# Designing a minibinder against a Maribacter lipocalin-like protein

The target is a lipocalin-like domain-containing protein from Maribacter.

Target sequence: MRYLFPFLFVMLLGCTDDDLNGDVIIHDIIGKWQLEATKISPGGIVDWTFVDDGVVYEFSKDGTLQLSKWEGCKAPVNGTFAIGEERLYLRFLCNSELYEPVYLISFEESKLILGFLGCIEECSYRFKKID

Starting binder sequence: DEEERPRRYRIRLTYQIDDEPRETIIIPIRGSVDDVLDAILDALSERLSPEIIEKIREKLEREEPRKLERLKRLIREFGDTGNPIALNFNFPNV

Predicted structure:
């Protein structure tokens, strides 16, 4: 016997019924983004540190993702992405091992900001759009 | 309280002792999340003196117990995502 699967439909879908102010819109992320700065804190407040030749993330309309590099992986790295509740979910293989990192996602002054949710204090990544 | 079942996860540990260069290591761990500090210190024992190891243990257990509890929560929530859980330390005057 399978467990009961409660079906709860909590949201009406539609252009006029969506509250877009609280959600990241998937079409805003589409394109190529290059890492330009990081904030990595052991505790306390730190400033952005600039990154030369940062990784490029490419998000495609069909939900596919390409990373120009990932430490320890054969480049380029191909995978998929999804967005929900201000979170960015990535999914890709690296040396036959599945990686599914999760980030808080936001935009500031046309920059894409990702906050790694597996980081104790702060691991934030700022990307510039490069098309 | 229930005993925590063993898990498989990785820690990306970035640390700096005094003014030495910053180091980053990946620690693969299989075991109870409650034993994560012992597992981290075991991995560091091949790189750092016993005196420094004990100072790190005292700092995390006595001075920063909330950081250790937050580490355990993140491992329980995200440890199975493939990416290592990121832990960053500075230890001045060790």
């Amino acid at each position: 016997m399978r467990y009961l699967f409660p079906f709860l439909f909590v949201m009406l879908l539609g252009c006029t019924d969506d509250d877009l102010n609280g959600d990241v819109i998937i079409h805003d992320i589409i394109g190529k983004w290059q890492l330009e700065a990081t904030k990595i804190s052991p505790g306390g407040i730190v400033d952005w540190t600039f990154v030369d030749d940062g990784v490029v993330y490419e998000f495609s309309k069909d939900g596919t993702l390409q990373l120009s590099k990932w430490e320890g992986c054969k480049a380029p790295v191909n995978g998929t992405f999804a967005i929900g509740e201000e979170r960015l979910y990535l999914r890709f293989l690296c040396n036959s091992e599945l990686y599914e990192p999760v980030y808080l996602i936001s935009f500031e002054e046309s920059k894409l900001i990702l906050g790694f949710l597996g980081c104790i204090e702060e691991c934030s990544y700022r990307f510039k759009k490069i098309d | 309280d229930e005993e925590e079942r063993p898990r498989r996860y990785r820690i990306r540990l970035t640390y700096q002792i005094d003014d030495e260069p910053r180091e980053t290591i990946i620690i693969p761990i299989r075991g109870s999340v409650d034993d994560v500090l012992d597992a981290i210190l075991d991995a560091l024992s091949e790189r750092l003196s016993p005196e420094i190891i004990e100072k790190i243990r005292e700092k995390l257990e006595r001075e920063e117990p909330r950081k250790l509890e937050r580490l355990k929560r993140l491992i329980r929530e995200f440890g199975d995502t493939g990416n290592p859980i990121a832990l960053n330390f500075n230890f001045p005057n060790v």

All structures here are modeled, so every effect on binding is a prediction rather than a measurement.

## Variant 1

Q: What do L74D and F78I do in the binder's third helix?

A: The variant scores far below the starting design, which remains the working design. Leu74 lies against the target's Gly118, Cys119 and Ile120, and Phe78 against its Val102 and Leu117. After the substitutions, no reliable binding pose emerges. Putting a carboxylate on this largely nonpolar surface could be costly, as could removing the ring, but the two effects cannot be separated.

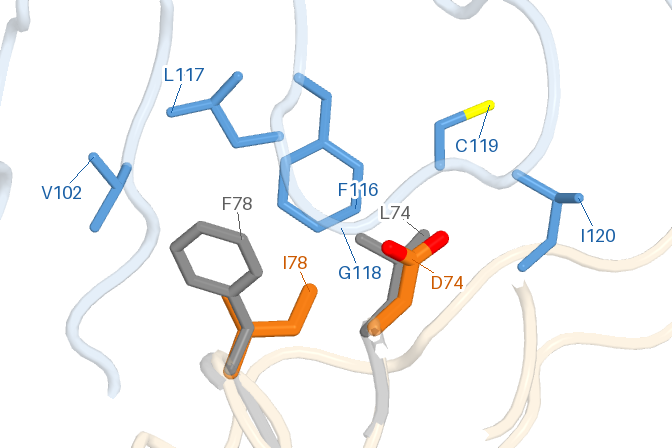
L74D and F78I overlaid on the starting pose, with old side chains in gray, new ones in orange and target residues, including Val102, Leu117 and Ile120, in blue. In every panel, a dashed line is a polar contact in that particular model; the text follows the consensus of the predictions, so the two can differ.

## Variant 2

Q: How does L87F, in the binder's third strand, compare?

A: Predicted affinity is higher, and this becomes the working design. Both leucine and phenylalanine rest against the target's Ile120, but the broader ring may cover that branched side chain more fully. The binder's Arg70 also gains a salt bridge to the target's Glu121, which could contribute.

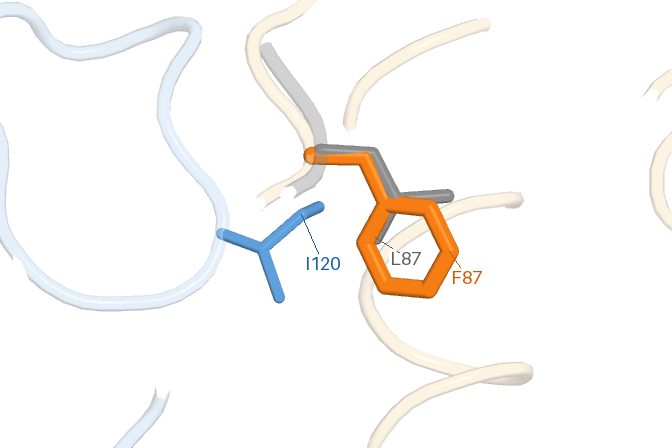
L87F beside the target's Ile120.

## Variant 3

Q: What happens with R10Y, in the binder's first strand?

A: The substitution is predicted to destabilize the complex and is dropped. Arg10 hydrogen-bonds to the target's Tyr99, whereas tyrosine finds no lasting partner. The binder's Ala86 also loses contact with the target's Phe116. Arginine's long, flexible side chain probably reaches Tyr99 more easily than a rigid ring does.

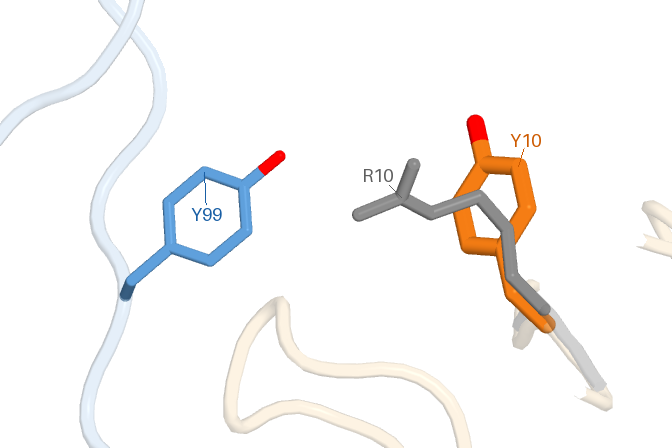
R10Y with the target's Tyr99.

## Variant 4

Q: How does R10P fare at the same position?

A: It is computed to be unfavorable, so Arg10 stays. Proline loses the bond to the target's Tyr99, and it lacks the backbone NH used in strand pairing. A binder loop also rearranges: the backbone hydrogen bond to the target's Glu100 passes from Thr81 to Gly82, while Asn83 and Pro84 gain contacts with the target's Val102 and Pro101, respectively. The binder's Phe78 leaves Val102, and the gains apparently do not cover the losses.

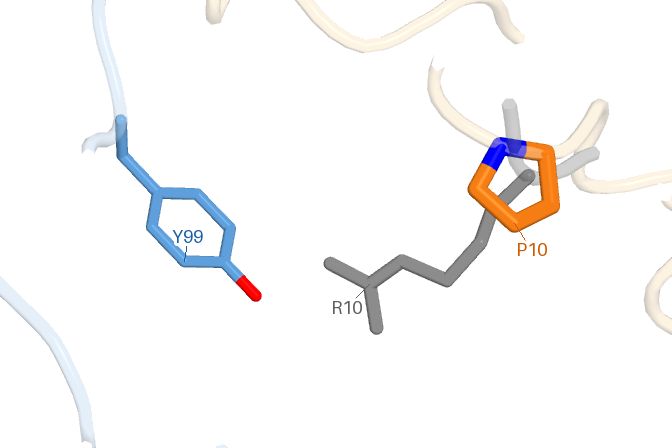
R10P with the target's Tyr99.

## Variant 5

Q: What is the effect of F78L in the third helix?

A: Predicted affinity is lower, and the working design keeps Phe78. The ring sits against the target's Val102 and Leu117, while leucine only grazes Leu117 and Gly118. Although the binder's Arg10 gains some contact with the target's Tyr99, the result suggests that position 78 needs an aromatic ring's reach as well as its nonpolar character.

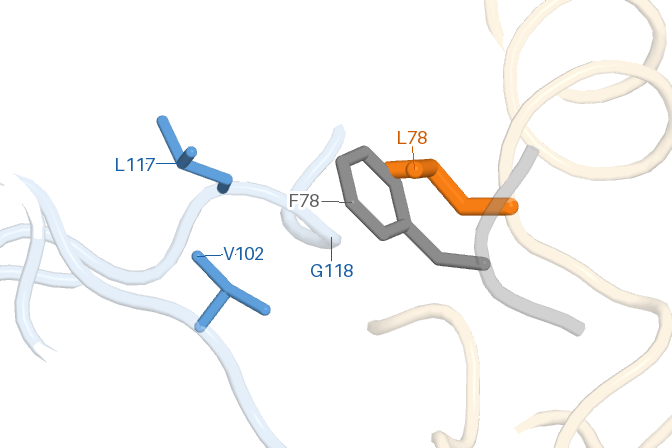
F78L near the target's Val102, Leu117 and Gly118.

## Variant 6

Q: What follows from A86E and N88P in the third strand?

A: Together they are predicted to stabilize the complex, and both are carried forward. Glu86 keeps alanine's backbone hydrogen bonds to the target's Gly118 and Ile120 and its contacts with Phe116 and Cys119, and its longer side chain also reaches Cys123. Asn88 touches only the target's Pro42 in the preceding design, whereas Pro88 adds Ile40, Ser41 and Cys119.

This wider coverage may outweigh the loss of the binder's Arg10 bond to Tyr99, Leu71 contact with Ile120 and Leu74 contact with Gly118. Neither substitution can be credited alone.

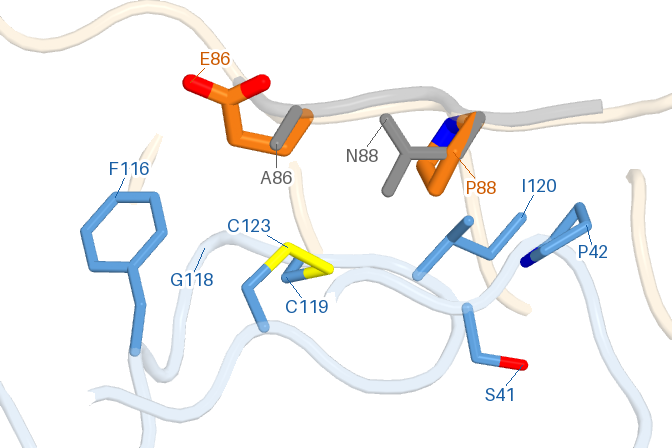
A86E and N88P among the target's Ser41, Pro42, Phe116, Cys119 and Cys123.

## Variant 7

Q: How do L74K and F78Y affect the third helix?

A: This variant scores above the working design and replaces it. Lys74 retains leucine's contacts with the target's Cys119 and Ile120 and adds a hydrogen bond to the Leu117 backbone. Lysine plausibly suits the site because its hydrocarbon stem can pack while its amine reaches a carbonyl. Tyr78 keeps a ring on the target's Val102 and Leu117 and adds Gly118. Elsewhere, the binder's Leu71 regains Ile120, while its Lys67 loses a salt bridge to the target's Glu121.

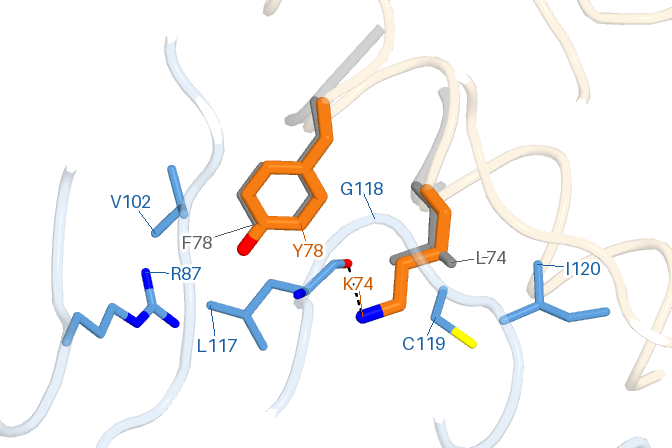
L74K and F78Y beside the target's Val102 and Leu117 through Ile120.

## Variant 8

Q: What happens when K67Y in the third helix joins E86L and F87V in the third strand?

A: The combination is expected to hurt greatly and is discarded. In the working design, Lys67 bonds to the backbone of the target's Pro42, Glu86 lies on its Phe116, Cys119 and Cys123, and both Lys67 and Phe87 touch its Ile120. The variant has no dependable pose. Disturbing several neighbors of Ile120 at once may be the cause, but no single substitution can be blamed.

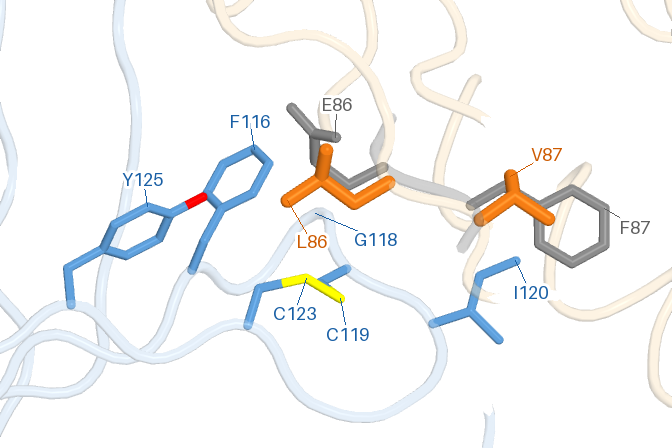
E86L and F87V near the target's Phe116, Cys119, Ile120 and Cys123.

## Variant 9

Q: How do N83F, in the loop before the third strand, and I85T, within that strand, fare?

A: They are computed to be unfavorable and are not kept. Phe83 retains asparagine's contacts with the target's Pro101 and Phe116 and adds Trp70, Phe92 and Tyr99. However, Thr85 only brushes the target's Gly118 and Ile120, where isoleucine sat firmly on Gly118, and the binder's Tyr78 loses the target's Val102. Either the bulky ring or the smaller, polar threonine could be responsible, so more contacts need not mean higher predicted affinity.

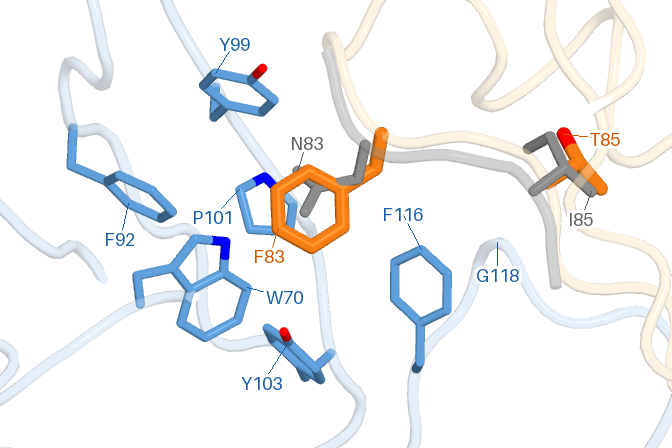
N83F and I85T with the target's Trp70, Phe92, Tyr99, Pro101, Phe116 and Gly118.

## Variant 10

Q: What results from R12L in the first strand with N83D in the loop?

A: Predicted affinity is far lower, and the working design stands. Arg12 forms a salt bridge with the target's Glu71, which leucine cannot make. Asn83 rests on the target's Pro101 and Phe116, a nonpolar setting likely to suit a charged aspartate poorly. Either could explain the result, but the variant's placement is too uncertain to show new contacts.

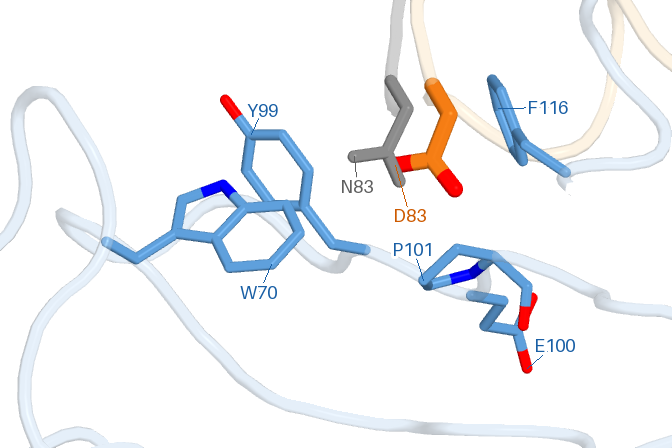
N83D near the target's Trp70, Tyr99, Glu100, Pro101 and Phe116.

## Variant 11

Q: How do K67H and Y78F compare in the third helix?

A: The pair scores below the working design and is set aside. His67 preserves lysine's bond to the target's Pro42 backbone and its contact with Ile120, and also touches Glu121. Phe78 meets the same target residues as tyrosine, and the binder's Arg10 regains its bond to the target's Tyr99. These contacts do not explain the drop, though histidine's mostly neutral state or the missing tyrosine hydroxyl might matter.

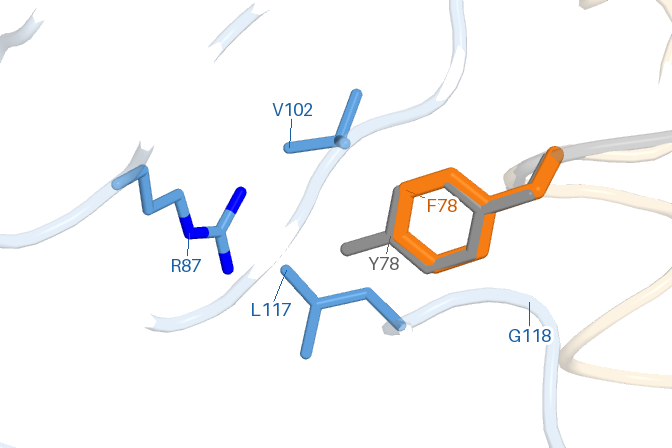
Y78F with the target's Arg87, Val102, Leu117 and Gly118.

## Variant 12

Q: What do K67E in the third helix and N90S in the third strand do?

A: They are predicted to destabilize the complex, so neither is adopted. Glu67 gives up lysine's bond to the target's Pro42 backbone and its contact with Ile120, and places a negative charge near the target's Glu121. Ser90 hardly reaches Pro42, against which the longer asparagine rests. Charge repulsion and thinner packing are both plausible costs.

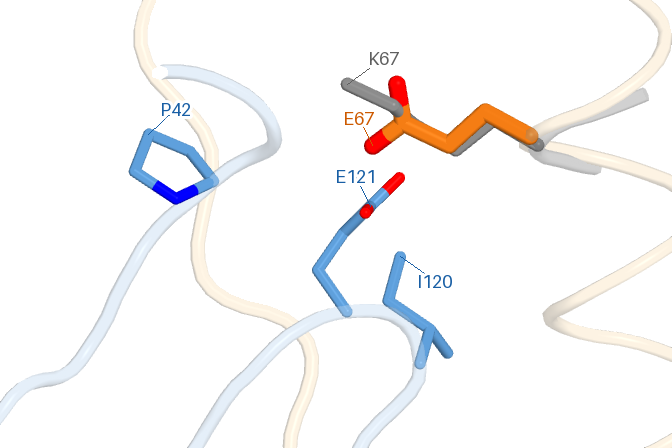
K67E near the target's Pro42, Ile120 and Glu121.

## Variant 13

Q: What is the effect of E86F and P88L in the third strand?

A: Predicted affinity is about the same, and the working design is retained. Phe86 reproduces glutamate's backbone bonds and its contacts with the target's Phe116, Cys119 and Cys123, suggesting that a charge is not essential here. Leu88 holds the target's Ile40 and Pro42 but loses Ser41. The binder's Arg10 recovers its bond to the target's Tyr99, while its Lys74 leaves Cys119, so small effects may cancel.

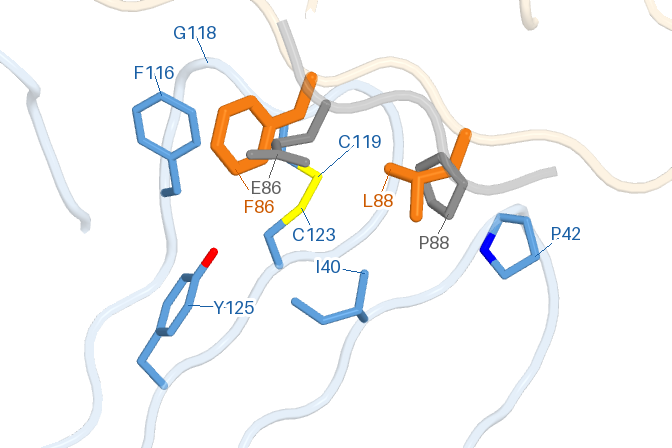
E86F and P88L beside the target's Ile40, Pro42, Phe116, Cys119 and Cys123.

## Variant 14

Q: What happens with Y78W in the third helix plus E86L and P88L in the third strand?

A: The variant scores far below the working design and is dropped. Trp78 keeps tyrosine's contacts and adds a hydrogen bond to the target's Leu117 backbone. Leu86 keeps glutamate's contacts, Leu88 again loses the target's Ser41, and the binder's Arg10 bonds to the target's Tyr99. Little here accounts for so large a fall. Because P88L is tolerated in variant 13, suspicion falls more on Trp78, Leu86 or the combination.

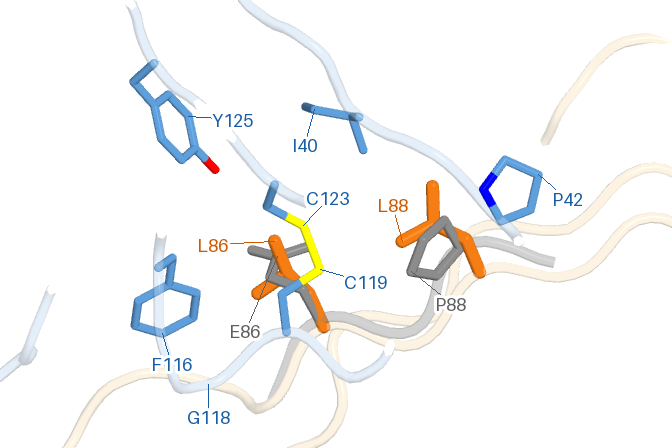
E86L and P88L with the target's Ile40, Pro42, Phe116, Cys119 and Cys123.

## Variant 15

Q: How do R10W in the first strand and F87Y in the third strand fare?

A: They are computed to be strongly unfavorable, and the working design is unchanged. Arg10 only skims the target's Tyr99 in that design, while Phe87 lies on the target's Ile120. The variant cannot be placed with confidence. Tyrosine may bring a hydroxyl into a nonpolar spot, and the other replacements of Arg10 also lower predicted affinity, so either substitution could contribute.

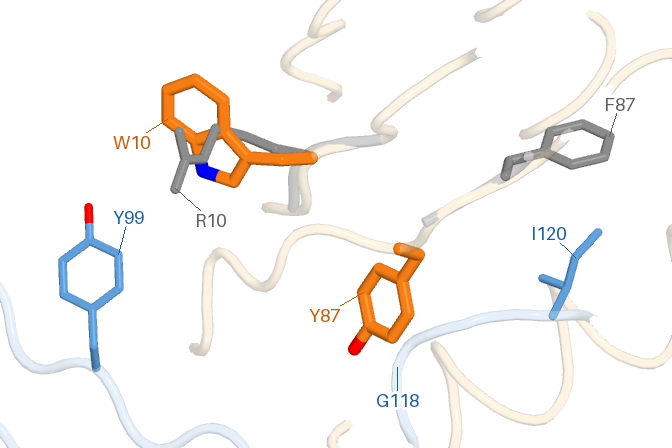
R10W and F87Y overlaid on the working design's pose, with the target's Tyr99, Gly118 and Ile120.

## Variant 16

Q: What follows from D42E in the binder's first helix and K67F in its third?

A: The pair is expected to hurt substantially and is not kept. Binder position 42 makes no consistent target contact as either aspartate or glutamate. Phe67 touches the target's Ile120 and Glu121 but loses lysine's hydrogen bond to the Pro42 backbone and its positive charge. That makes K67F the likelier cause, although an effect of D42E on the binder's fold cannot be excluded.

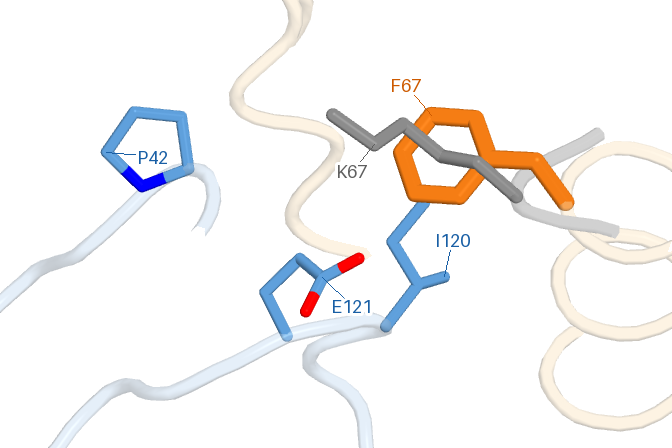
K67F near the target's Pro42, Ile120 and Glu121.

## Variant 17

Q: What do N83A in the loop and P88N and F89M in the third strand do?

A: The three together are predicted to stabilize the complex and are carried forward. Ala83 keeps asparagine's contacts with the target's Pro101 and Phe116 without placing a polar amide there. Asn88 touches only the target's Pro42, giving up Ile40 and Ser41, and Met89, like phenylalanine, scarcely meets Pro42.

The benefit may be partly indirect: the binder's Arg10 bonds to the target's Tyr99 again, and its Lys67 now lies against the target's Glu121 and forms a salt bridge with it. Which substitution matters most is unresolved.

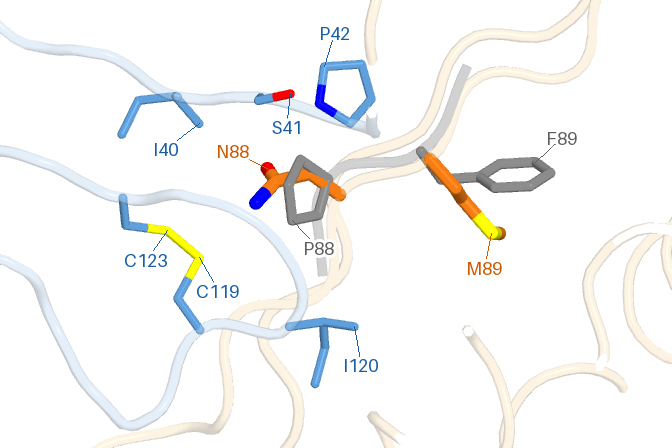
P88N and F89M with the target's Ile40, Ser41, Pro42, Cys119, Ile120 and Cys123.

## The final design

Variant 17 is the best overall, with a confidently modeled interface and a predicted affinity far higher than the starting design's. It carries L74K, F78Y, N83A, A86E, L87F and F89M, and position 88 is back to asparagine.

Final binder sequence: DEEERPRRYRIRLTYQIDDEPRETIIIPIRGSVDDVLDAILDALSERLSPEIIEKIREKLEREEPRKLERLKRKIREYGDTGAPIEFNMNFPNV

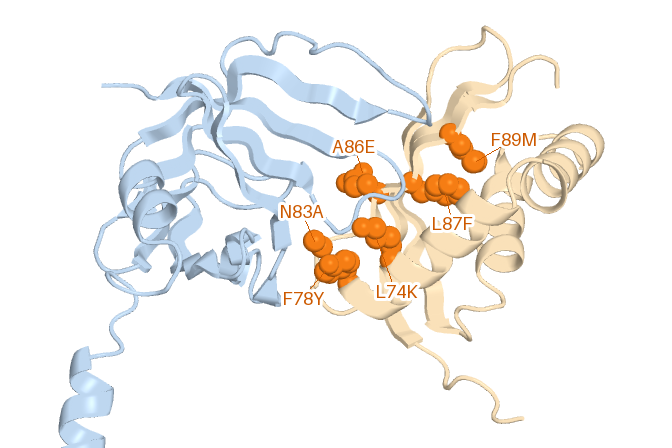
The whole final complex, with the target in pale blue, the binder in pale orange and side chains that differ from the start as orange spheres.

## What this target wants from a binder

The predictions favor a binder that encloses the target's Leu117 to Glu121 loop between a helix and a strand. Binder position 86 supplies backbone hydrogen bonds to the target's Gly118 and Ile120, with glutamate or phenylalanine reaching Cys123. The binder's Arg70, Leu71, Lys74, Ile85 and Phe87 surround Ile120, and phenylalanine is preferred to leucine at 87.

On the binder's helix, the models favor tyrosine or phenylalanine at 78 over the target's Val102 and Leu117, lysine at 74 to reach the Leu117 backbone, and lysine at 67 for the Pro42 backbone and Glu121. At the edges, they favor the binder's Arg10 near the target's Tyr99, Arg12 opposite Glu71, a small uncharged residue at 83 against Pro101 and Phe116, and Asn90 on Pro42. Position 88 appears more forgiving.

The clearest changes to avoid, each tested alone, are leucine at binder position 78 and tyrosine or proline at 10. Combined substitutions also argue, less directly, against replacing Lys67 or Arg12, aspartate at 74 or 83, leucine at 86, and valine or tyrosine at 87.